The target was the bacterial protein Ppd6.

Target sequence: MDLTDQRVVFTGTLQQMTRTQAIGLVHSLNGHCQSSVTSKTNFLVCGQYSKSLFDDSLYTKKEQTARDLIALGHEITILSEVEFYALISQQLKEWQRYL

Starting antibody Fv: VH: QVQLVQSGAEVKKPGSSVKVSCKASGGTISASIGSWVRQAPGQGLEWMGWIARSLDKANYAQKFQGRVIITADESSNTAYMELNSLKSEDTAVYYCAKGELIYDKDPIGKYMIVWDIWGQGTMVTVSS VL: DIVLTQTPLSLPVSLGDQASISCRSSQSLLTSNGNTRLHWYLQKPGQSPKLLIYKVSNRASGVPDRFSGSGSGTDFTLKISRVEAEDLGVYFCSQFKKAEVITFGAGTKLELK

Predicted complex (target, then binder):
């Protein structure tokens, strides 16, 4: 499982990098970024999400959409920031292995 | 501890309509999707359709397409199933069920739906 | 559409017996990301169905370890190592491989001899 030809959506705030940096990283690994979750999304990467006085939701709107699509049988993988980096690290190790 | 409480039993004439309510209370629900399932006396379970609030969509089993309307009222935390043009073979107990996403023992990021929260059922009898 | 075929439709037992219930799918239930969405429900008389086993072999919360599920592809089995009175009722397998359709087996009635 790697990012090659995969559709990736980000939600929330990443601790280690900006959204622009994260998008660039996905593109460098031959993945594709989307601005919204669809039935064709492969990965949702969840950063930190803070509730406000005006939004008491347990999940971001993107995350709730992904959860509903998964419930309907769509094949979306939800990643924490840590899991996102673990997946990238494994993909880079595989690239290194075949040089 | 999510609970689903359905409206009471109904007796209907052929050709009429029924609207069953399903009110959710308590607990945290990890998915916003609900299903409706019916069971004719002495028969198995038959899925009718689902509603996904975050997708603003409902989808119906082909058998019921055109006769069933599934809606939800977010302000009252209540879902509804309306079945039109009733026939005697629509006599059944009607259940609502809510899905819960579980994070399984699978590798990174895998979730799946289970239908583990069911209403008590609503008997609908269609007779002349 | 995916058809689930349960056997037997009726399973008479004595308390303490081992029971075995089969569910066969008309198509493989394996999804592209490796999940098999085959679940088991128990419906006791006068009650709504309750989830017993999910994803072939995982017991739902509060389900005793005398229940076990197994199988792959198209053939699945629910086993009860020692039937107790509270286990009597109708067992259904169900699948949700695709977003459009949930299907159920016809049920297996576990009943006293």
């Amino acid at each position: 499982m790697d990012l090659t030809d995969q559709r990736v959506v980000f939600t929330g705030t990443l601790q280690q990098m900006t959204r622009t940096q994260a998008i660039g990283l996905v593109h460098s690994l031959n993945g594709h970024c989307q601005s919204s979750v669809t039935s064709k999304t492969n990965f949702l990467v969840c950063g930190q999400y803070s509730k406000s006085l005006f939004d008491d939701s347990l999940y971001t709107k993107k995350e709730q959409t992904a959860r509903d699509l998964i419930a309907l049988g769509h094949e979306i993988t939800i990643l924490s920031e840590v899991e996102f980096y673990a997946l990238i690290s494994q993909q880079l190790k595989e690239w290194q292995r075949y040089l | 501890q999510v609970q689903l409480v359905q409206s009471g039993a109904e007796v209907k004439k052929p050709g009429s309509s029924v609207k069953v309510s399903c009110k959710a209370s308590g607990g945290t629900i990890s998915a916003s999707i609900g299903s409706w399932v019916r069971q004719a006396p002495g028969q198995g379970l038959e899925w009718m359709g689902w509603i996904a609030r975050s997708l603003d969509k409902a989808n119906y089993a082909q058998k019921f397409q055109g006769r069933v309307i599934i809606t939800a009222d977010e302000s009252s935390n209540t879902a509804y199933m309306e079945l039109n043009s009733l026939k005697s073979e629509d006599t059944a107990v009607y259940y609502c069920a809510k899905g819960e996403l579980i994070y399984d023992k699978d590798p990174i990021g895998k979730y799946m739906i289970v239908w583990d929260i069911w209403g008590q059922g609503t008997m609908v009898t269609v007779s002349s | 559409d995916i058809v689930l075929t349960q056997t037997p439709l009726s399973l008479p037992v004595s308390l303490g017996d081992q029971a075995s219930i089969s569910c066969r799918s008309s198509q493989s239930l394996l999804t592209s990301n490796g999940n098999t969405r085959l679940h088991w429900y128990l419906q006791k008389p006068g009650q709504s169905p309750k989830l017993l086993i999910y994803k072939v072999s995982n017991r739902a919360s509060g389900v005793p370890d005398r229940f076990s599920g197994s199988g792959s592809g198209t053939d699945f089995t629910l086993k009860i190592s020692r039937v107790e009175a509270e286990d009597l009722g109708v067992y259904f397998c169900s699948q949700f491989k695709k977003a459009e359709v949930i299907t159920f087996g016809a049920g297996t009635k576990l009943e006293l001899k």

All structures and binding outcomes here are computational predictions, and none was measured in an assay.

The first step changed VH tyrosine 103 to isoleucine in CDR-H3 (numbering runs sequentially along each chain). The starting design could not be placed reliably on the target, so Tyr103 had no assignable partners. Bearing this replacement, the binder was predicted to bind less strongly. The variant could not be placed either, leaving the drop unexplained, and the starting design remained the current lead.

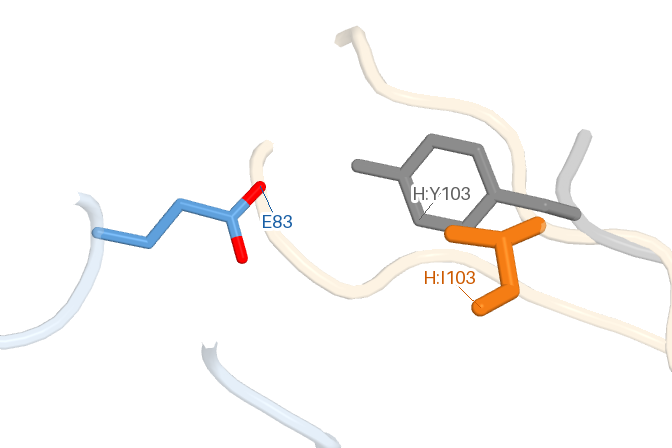
VH tyrosine 103 to isoleucine, with the old side chain in gray, the new one in orange and target Glu83 in blue. These views use one predicted model apiece and draw its polar contacts as dashes; some don't hold up in repeat predictions, and the text doesn't count them.

Step two changed VH leucine 101 to valine and VH isoleucine 108 to proline, both in CDR-H3 and both without known contacts. The predicted outcome for engagement of the target was a loss. No dependable binding geometry emerged to suggest why, and the pair was dropped.

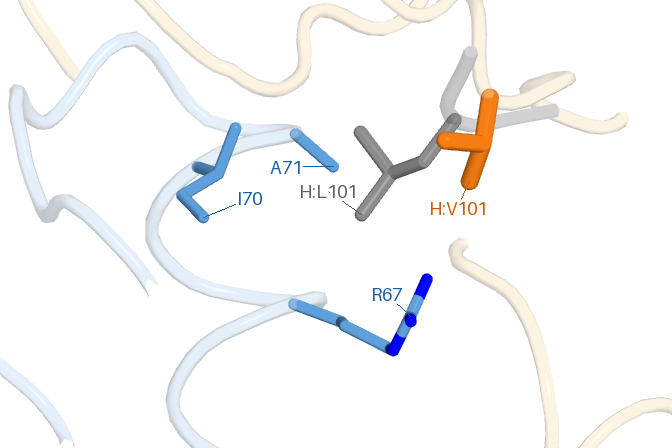
VH leucine 101 to valine, with target Arg67, Ile70 and Ala71.

Step three changed VL threonine 31 to lysine in CDR-L1, where the contacts were equally uncertain. This rendered the modelled binder less sticky toward the target. Its placement stayed unresolved, so the effect of the longer, positively charged side chain could not be traced. Thr31 stayed.

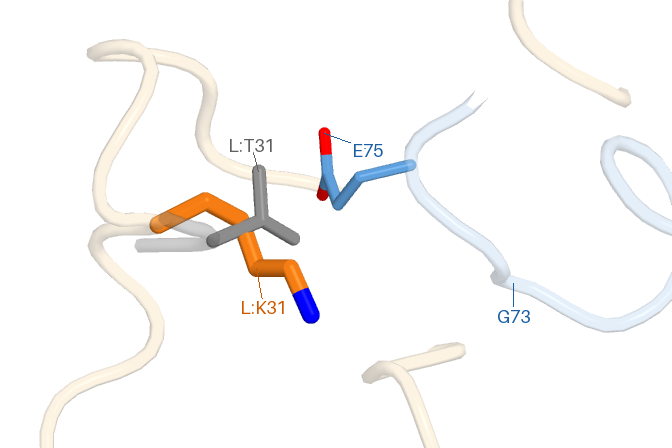
VL threonine 31 to lysine, with target Gly73 and Glu75.

Step four changed VH isoleucine 113 to phenylalanine, at a CDR-H3 position with no established partner. The computed verdict on binding was an improvement. The antibody now settled into a credible position, with Phe113 against Ala71 on a target helix. Alanine's small side chain leaves room for a broad ring to lie close, which may have helped anchor the loop. This design became the current lead.

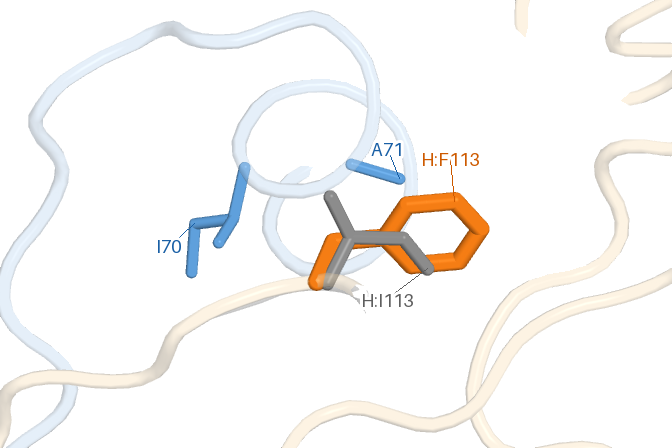
VH isoleucine 113 to phenylalanine, with target Ile70 and Ala71.

Step five changed VH proline 107 to histidine and VH tyrosine 111 to phenylalanine, both in CDR-H3. Pro107 had only grazed target Met1, while Tyr111 rested on target Ile78. With these replacements, the binder was predicted to grip better.

His107 made no lasting contact, Phe111 stayed on Ile78, and VH Ala52 came to rest against target Asp68. Shedding the hydroxyl may have suited the nonpolar Ile78, or removing proline may have relaxed the loop, but neither change was tested alone. Both were carried forward.

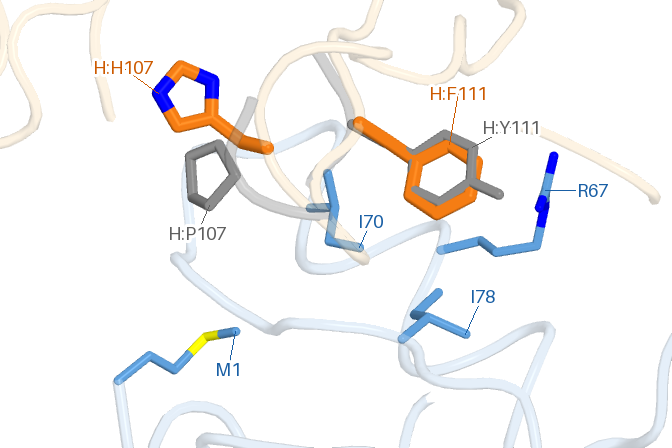
VH tyrosine 111 to phenylalanine and proline 107 to histidine, with target Met1, Arg67, Ile70 and Ile78.

Step six applied VH leucine 101 to valine and VH isoleucine 108 to proline to the current lead. Here Leu101 lay against target Arg67 and Ile70, and Ile108 against target Glu83. Carrying the pair, the binder was expected to bind far less strongly, and it no longer had a reliable position on the target. Valine has less reach than leucine and proline restricts the backbone, so either could have unsettled CDR-H3. Neither was kept.

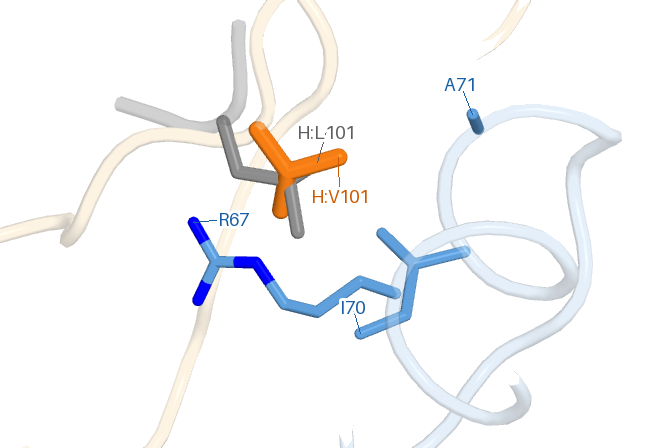
VH leucine 101 to valine, shown with target Arg67, Ile70 and Ala71.

Step seven changed VH tyrosine 103 to phenylalanine. In the current lead, Tyr103 formed a hydrogen bond with target Glu83. The result for predicted engagement was a large loss. Phe103 found no stable contact with the target. Because these side chains differ only by a hydroxyl, that group's bond to the carboxylate was probably what mattered, and tyrosine stayed.

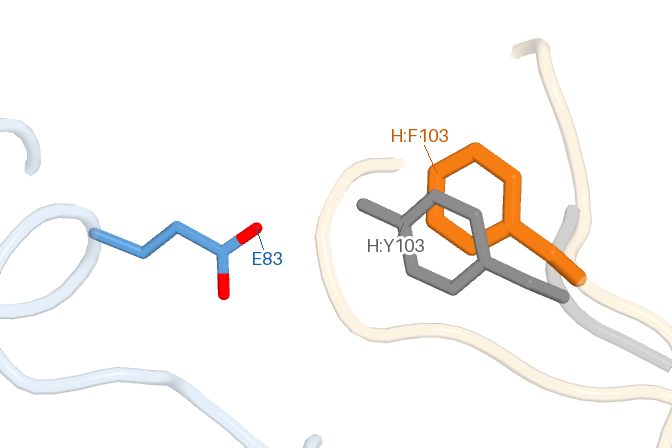
VH tyrosine 103 to phenylalanine, with target Glu83.

Step eight changed VH alanine 52 to histidine in CDR-H2, where the alanine sat against target Asp68. In the prediction, this made the binder far less sticky.

His52 kept that contact and added a hydrogen bond to Asp68, while VL Arg37 gained one to the backbone of target Gly73. In CDR-H1, however, VH Ala31 lost its backbone hydrogen bond to target Gln64, and VH Ile33 came away from target Asp68 and Leu72. The bulkier residue seems to have pushed the neighbouring loop off the helix, costing more than the new bonds repaid. Alanine was retained.

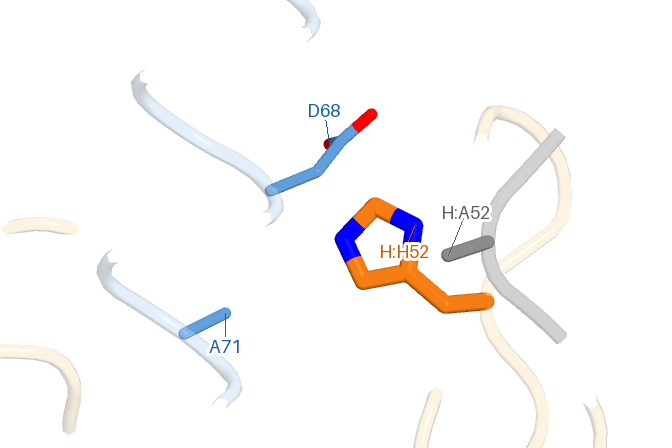
VH alanine 52 to histidine, with target Asp68 and Ala71.

Step nine changed VH glycine 109 to phenylalanine in CDR-H3. The glycine's backbone had hydrogen-bonded to that of Ile78, in a target strand. The verdict on modelled binding was much worse, and the variant could not be positioned with confidence. Glycine allows close approach and unusual backbone angles, and this pairing may have needed either. The replacement was discarded.

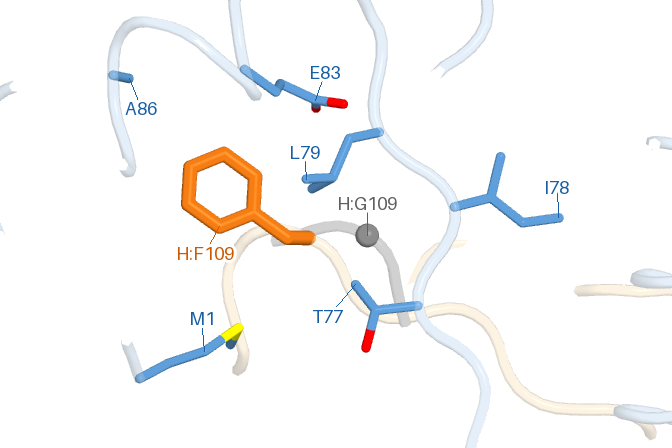
VH glycine 109 to phenylalanine, with target Met1, Thr77, Ile78, Leu79, Glu83 and Ala86.

Step ten changed VH leucine 55 to lysine and VH tyrosine 103 to asparagine. Leu55, in CDR-H2, had nestled against target Thr65, Asp68 and Leu69, while Tyr103 bonded to target Glu83. With both replacements, the predicted grip was far worse, and no trustworthy arrangement remained. Lysine may have put a charge where nonpolar packing was needed, and asparagine may have been too short to reach Glu83. Their effects could not be separated, and both were dropped.

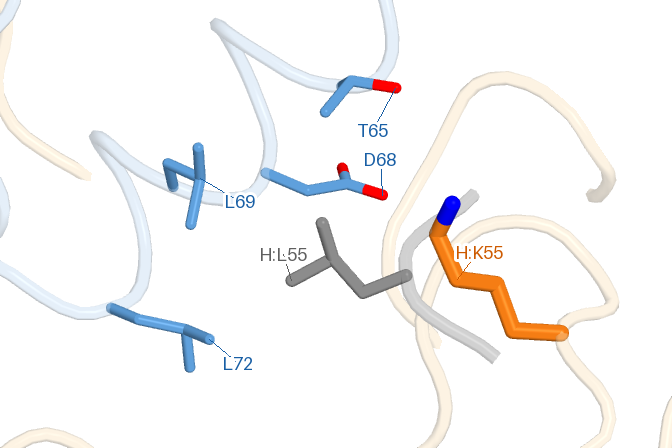
VH leucine 55 to lysine, laid onto the earlier design's pose, with target Thr65, Asp68, Leu69 and Leu72.

Step eleven changed VH glycine 109 to aspartate, again at the backbone pairing with target Ile78. Bearing aspartate, the binder was computed to bind far less strongly, and its position on the target became uncertain. Since a small charged residue and a large aromatic one fared alike, the likely problem was having a side chain there at all. Gly109 stayed.

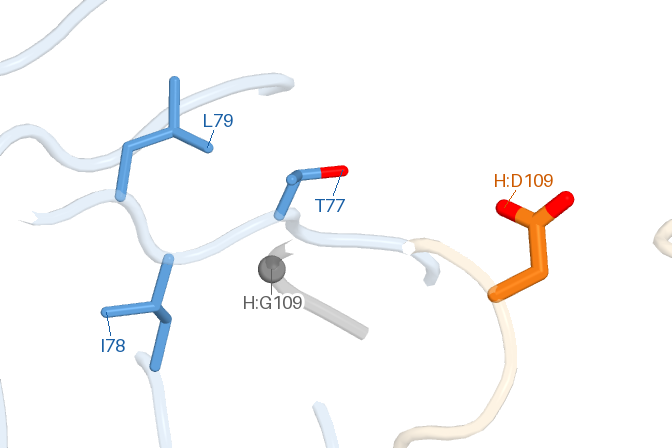
VH glycine 109 to aspartate, laid onto the earlier design's pose, with target Thr77, Ile78 and Leu79.

Step twelve changed VL alanine 99 to glycine in CDR-L3. The alanine had made no consistent contact with the target. The outcome for engagement was a predicted improvement. Gly99 only brushed target Leu72, which hardly explains the gain, though a smaller, more flexible residue may have let the loop settle more comfortably. This design became the current lead.

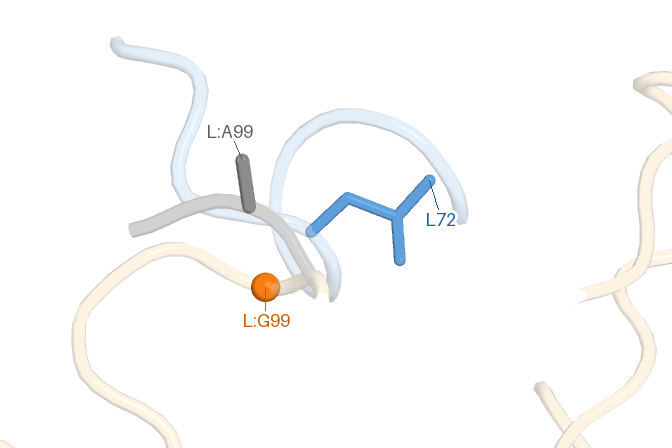
VL alanine 99 to glycine, with target Leu72.

Step thirteen changed VH leucine 55 to isoleucine and VL lysine 98 to proline. Leu55 now spanned target Thr65, Asp68, Leu69 and Leu72, while Lys98 in CDR-L3 just skimmed Leu72. The pair left the modelled binder less sticky.

Ile55 reached only Leu69, Pro98 met target Gly73, and VL Arg37 lost its hydrogen bond to the backbone of target Ala71. Isoleucine branches closer to the backbone and may have fitted the helix less well, although the proline could also have been responsible. The current lead was unchanged.

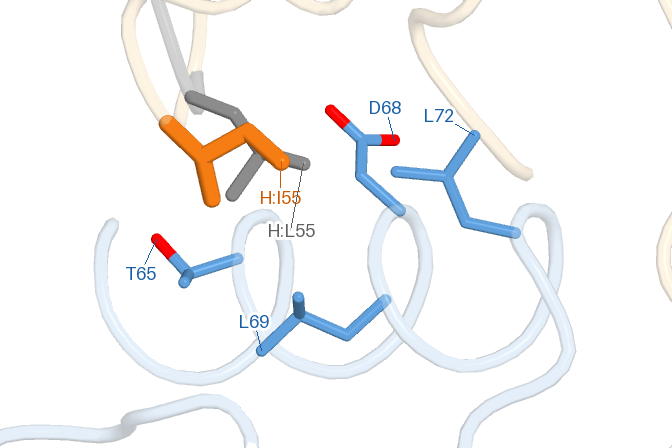
VH leucine 55 to isoleucine, with target Thr65, Asp68, Leu69 and Leu72.

Step fourteen changed VH leucine 101 to valine and VH methionine 112 to phenylalanine in CDR-H3. Leu101 had leaned on target Arg67 and Ile70, and Met112 had no regular partner. Binding, by the computed verdict, worsened sharply.

Val101 still touched Arg67 and added a hydrogen bond to it through its own backbone, but lost Ile70. Phe112 only grazed Ile70, VH Phe111 gained contact with it, and VL Arg37 again lost its bond to target Ala71. Shortening residue 101 may have loosened the fit, but valine was never tested alone. Both replacements were set aside.

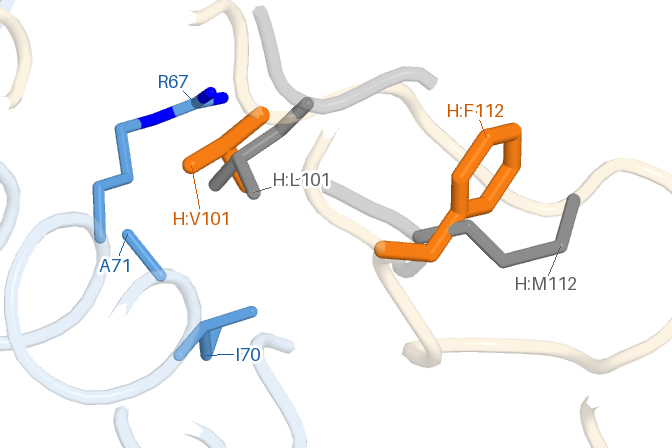
VH leucine 101 to valine and methionine 112 to phenylalanine, with target Arg67, Ile70 and Ala71.

Step fifteen changed VH phenylalanine 113 to leucine, where the ring had covered target Ala71. With leucine, the binder was predicted to grip worse.

Leu113 still touched Ala71, and VH Leu101 joined it there. However, VH Leu55 slipped off target Thr65, VL Asn33 lost its packing against target Glu75, and VL Arg37 lost its bond to Ala71. With both isoleucine and leucine faring worse than phenylalanine, the ring's size and flat shape probably helped seat the surrounding loops. Phe113 stayed.

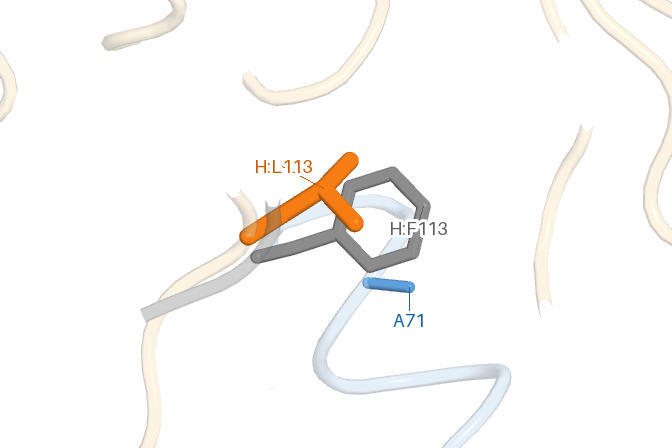
VH phenylalanine 113 to leucine, with target Ala71.

The best design overall came from step twelve. It combined VH proline 107 to histidine, tyrosine 111 to phenylalanine and isoleucine 113 to phenylalanine with VL alanine 99 to glycine. It was predicted to bind far better than the start, with moderate confidence in the modelled interface.

Final sequence: VH: QVQLVQSGAEVKKPGSSVKVSCKASGGTISASIGSWVRQAPGQGLEWMGWIARSLDKANYAQKFQGRVIITADESSNTAYMELNSLKSEDTAVYYCAKGELIYDKDHIGKFMFVWDIWGQGTMVTVSS VL: DIVLTQTPLSLPVSLGDQASISCRSSQSLLTSNGNTRLHWYLQKPGQSPKLLIYKVSNRASGVPDRFSGSGSGTDFTLKISRVEAEDLGVYFCSQFKKGEVITFGAGTKLELK

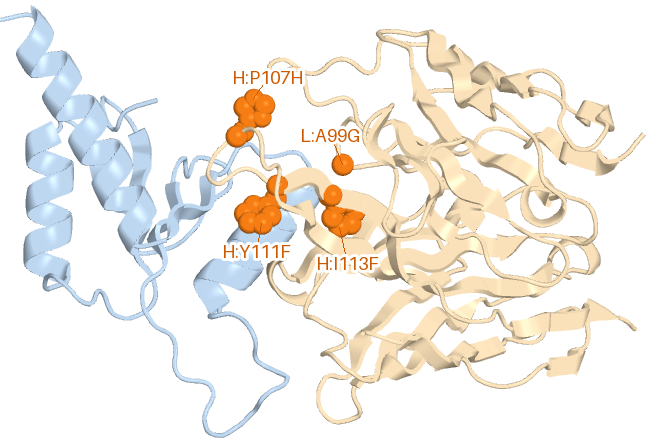
The whole final complex, with the target in pale blue, the binder in pale orange and the side chains that differ from the start as orange spheres.

Against Ppd6, the predictions favored close nonpolar packing along the target helix from Gln64 to Leu72. That meant an aromatic ring at VH 113 over Ala71, supported by VH Ile33, Trp50, Leu55 and Leu101, although the leucines were only ever replaced alongside other residues. Hydrogen bonds framed this patch, linking the VH Ala31 backbone to target Gln64, VH Ser54 to target Asp68, VL Asn33 to target Glu75, and VL Arg37 to the backbone of target Ala71.

Along the target strand, they favored glycine at VH 109 for backbone pairing with Ile78. Nearby, VH Phe111 rested on that same residue, VH Lys110 bonded to target Thr77, and VH Ile108 lay against target Glu83. They also preferred glycine at VL 99 and tyrosine at VH 103, though the tyrosine's bond to Glu83 was not among the final model's contacts.

The changes to avoid, by these predictions, were bulk at VH 52, a side chain at VH 109, loss of the hydroxyl at VH 103 and an aliphatic residue at VH 113. New hydrogen bonds did not rescue designs that gave up established contacts around the helix.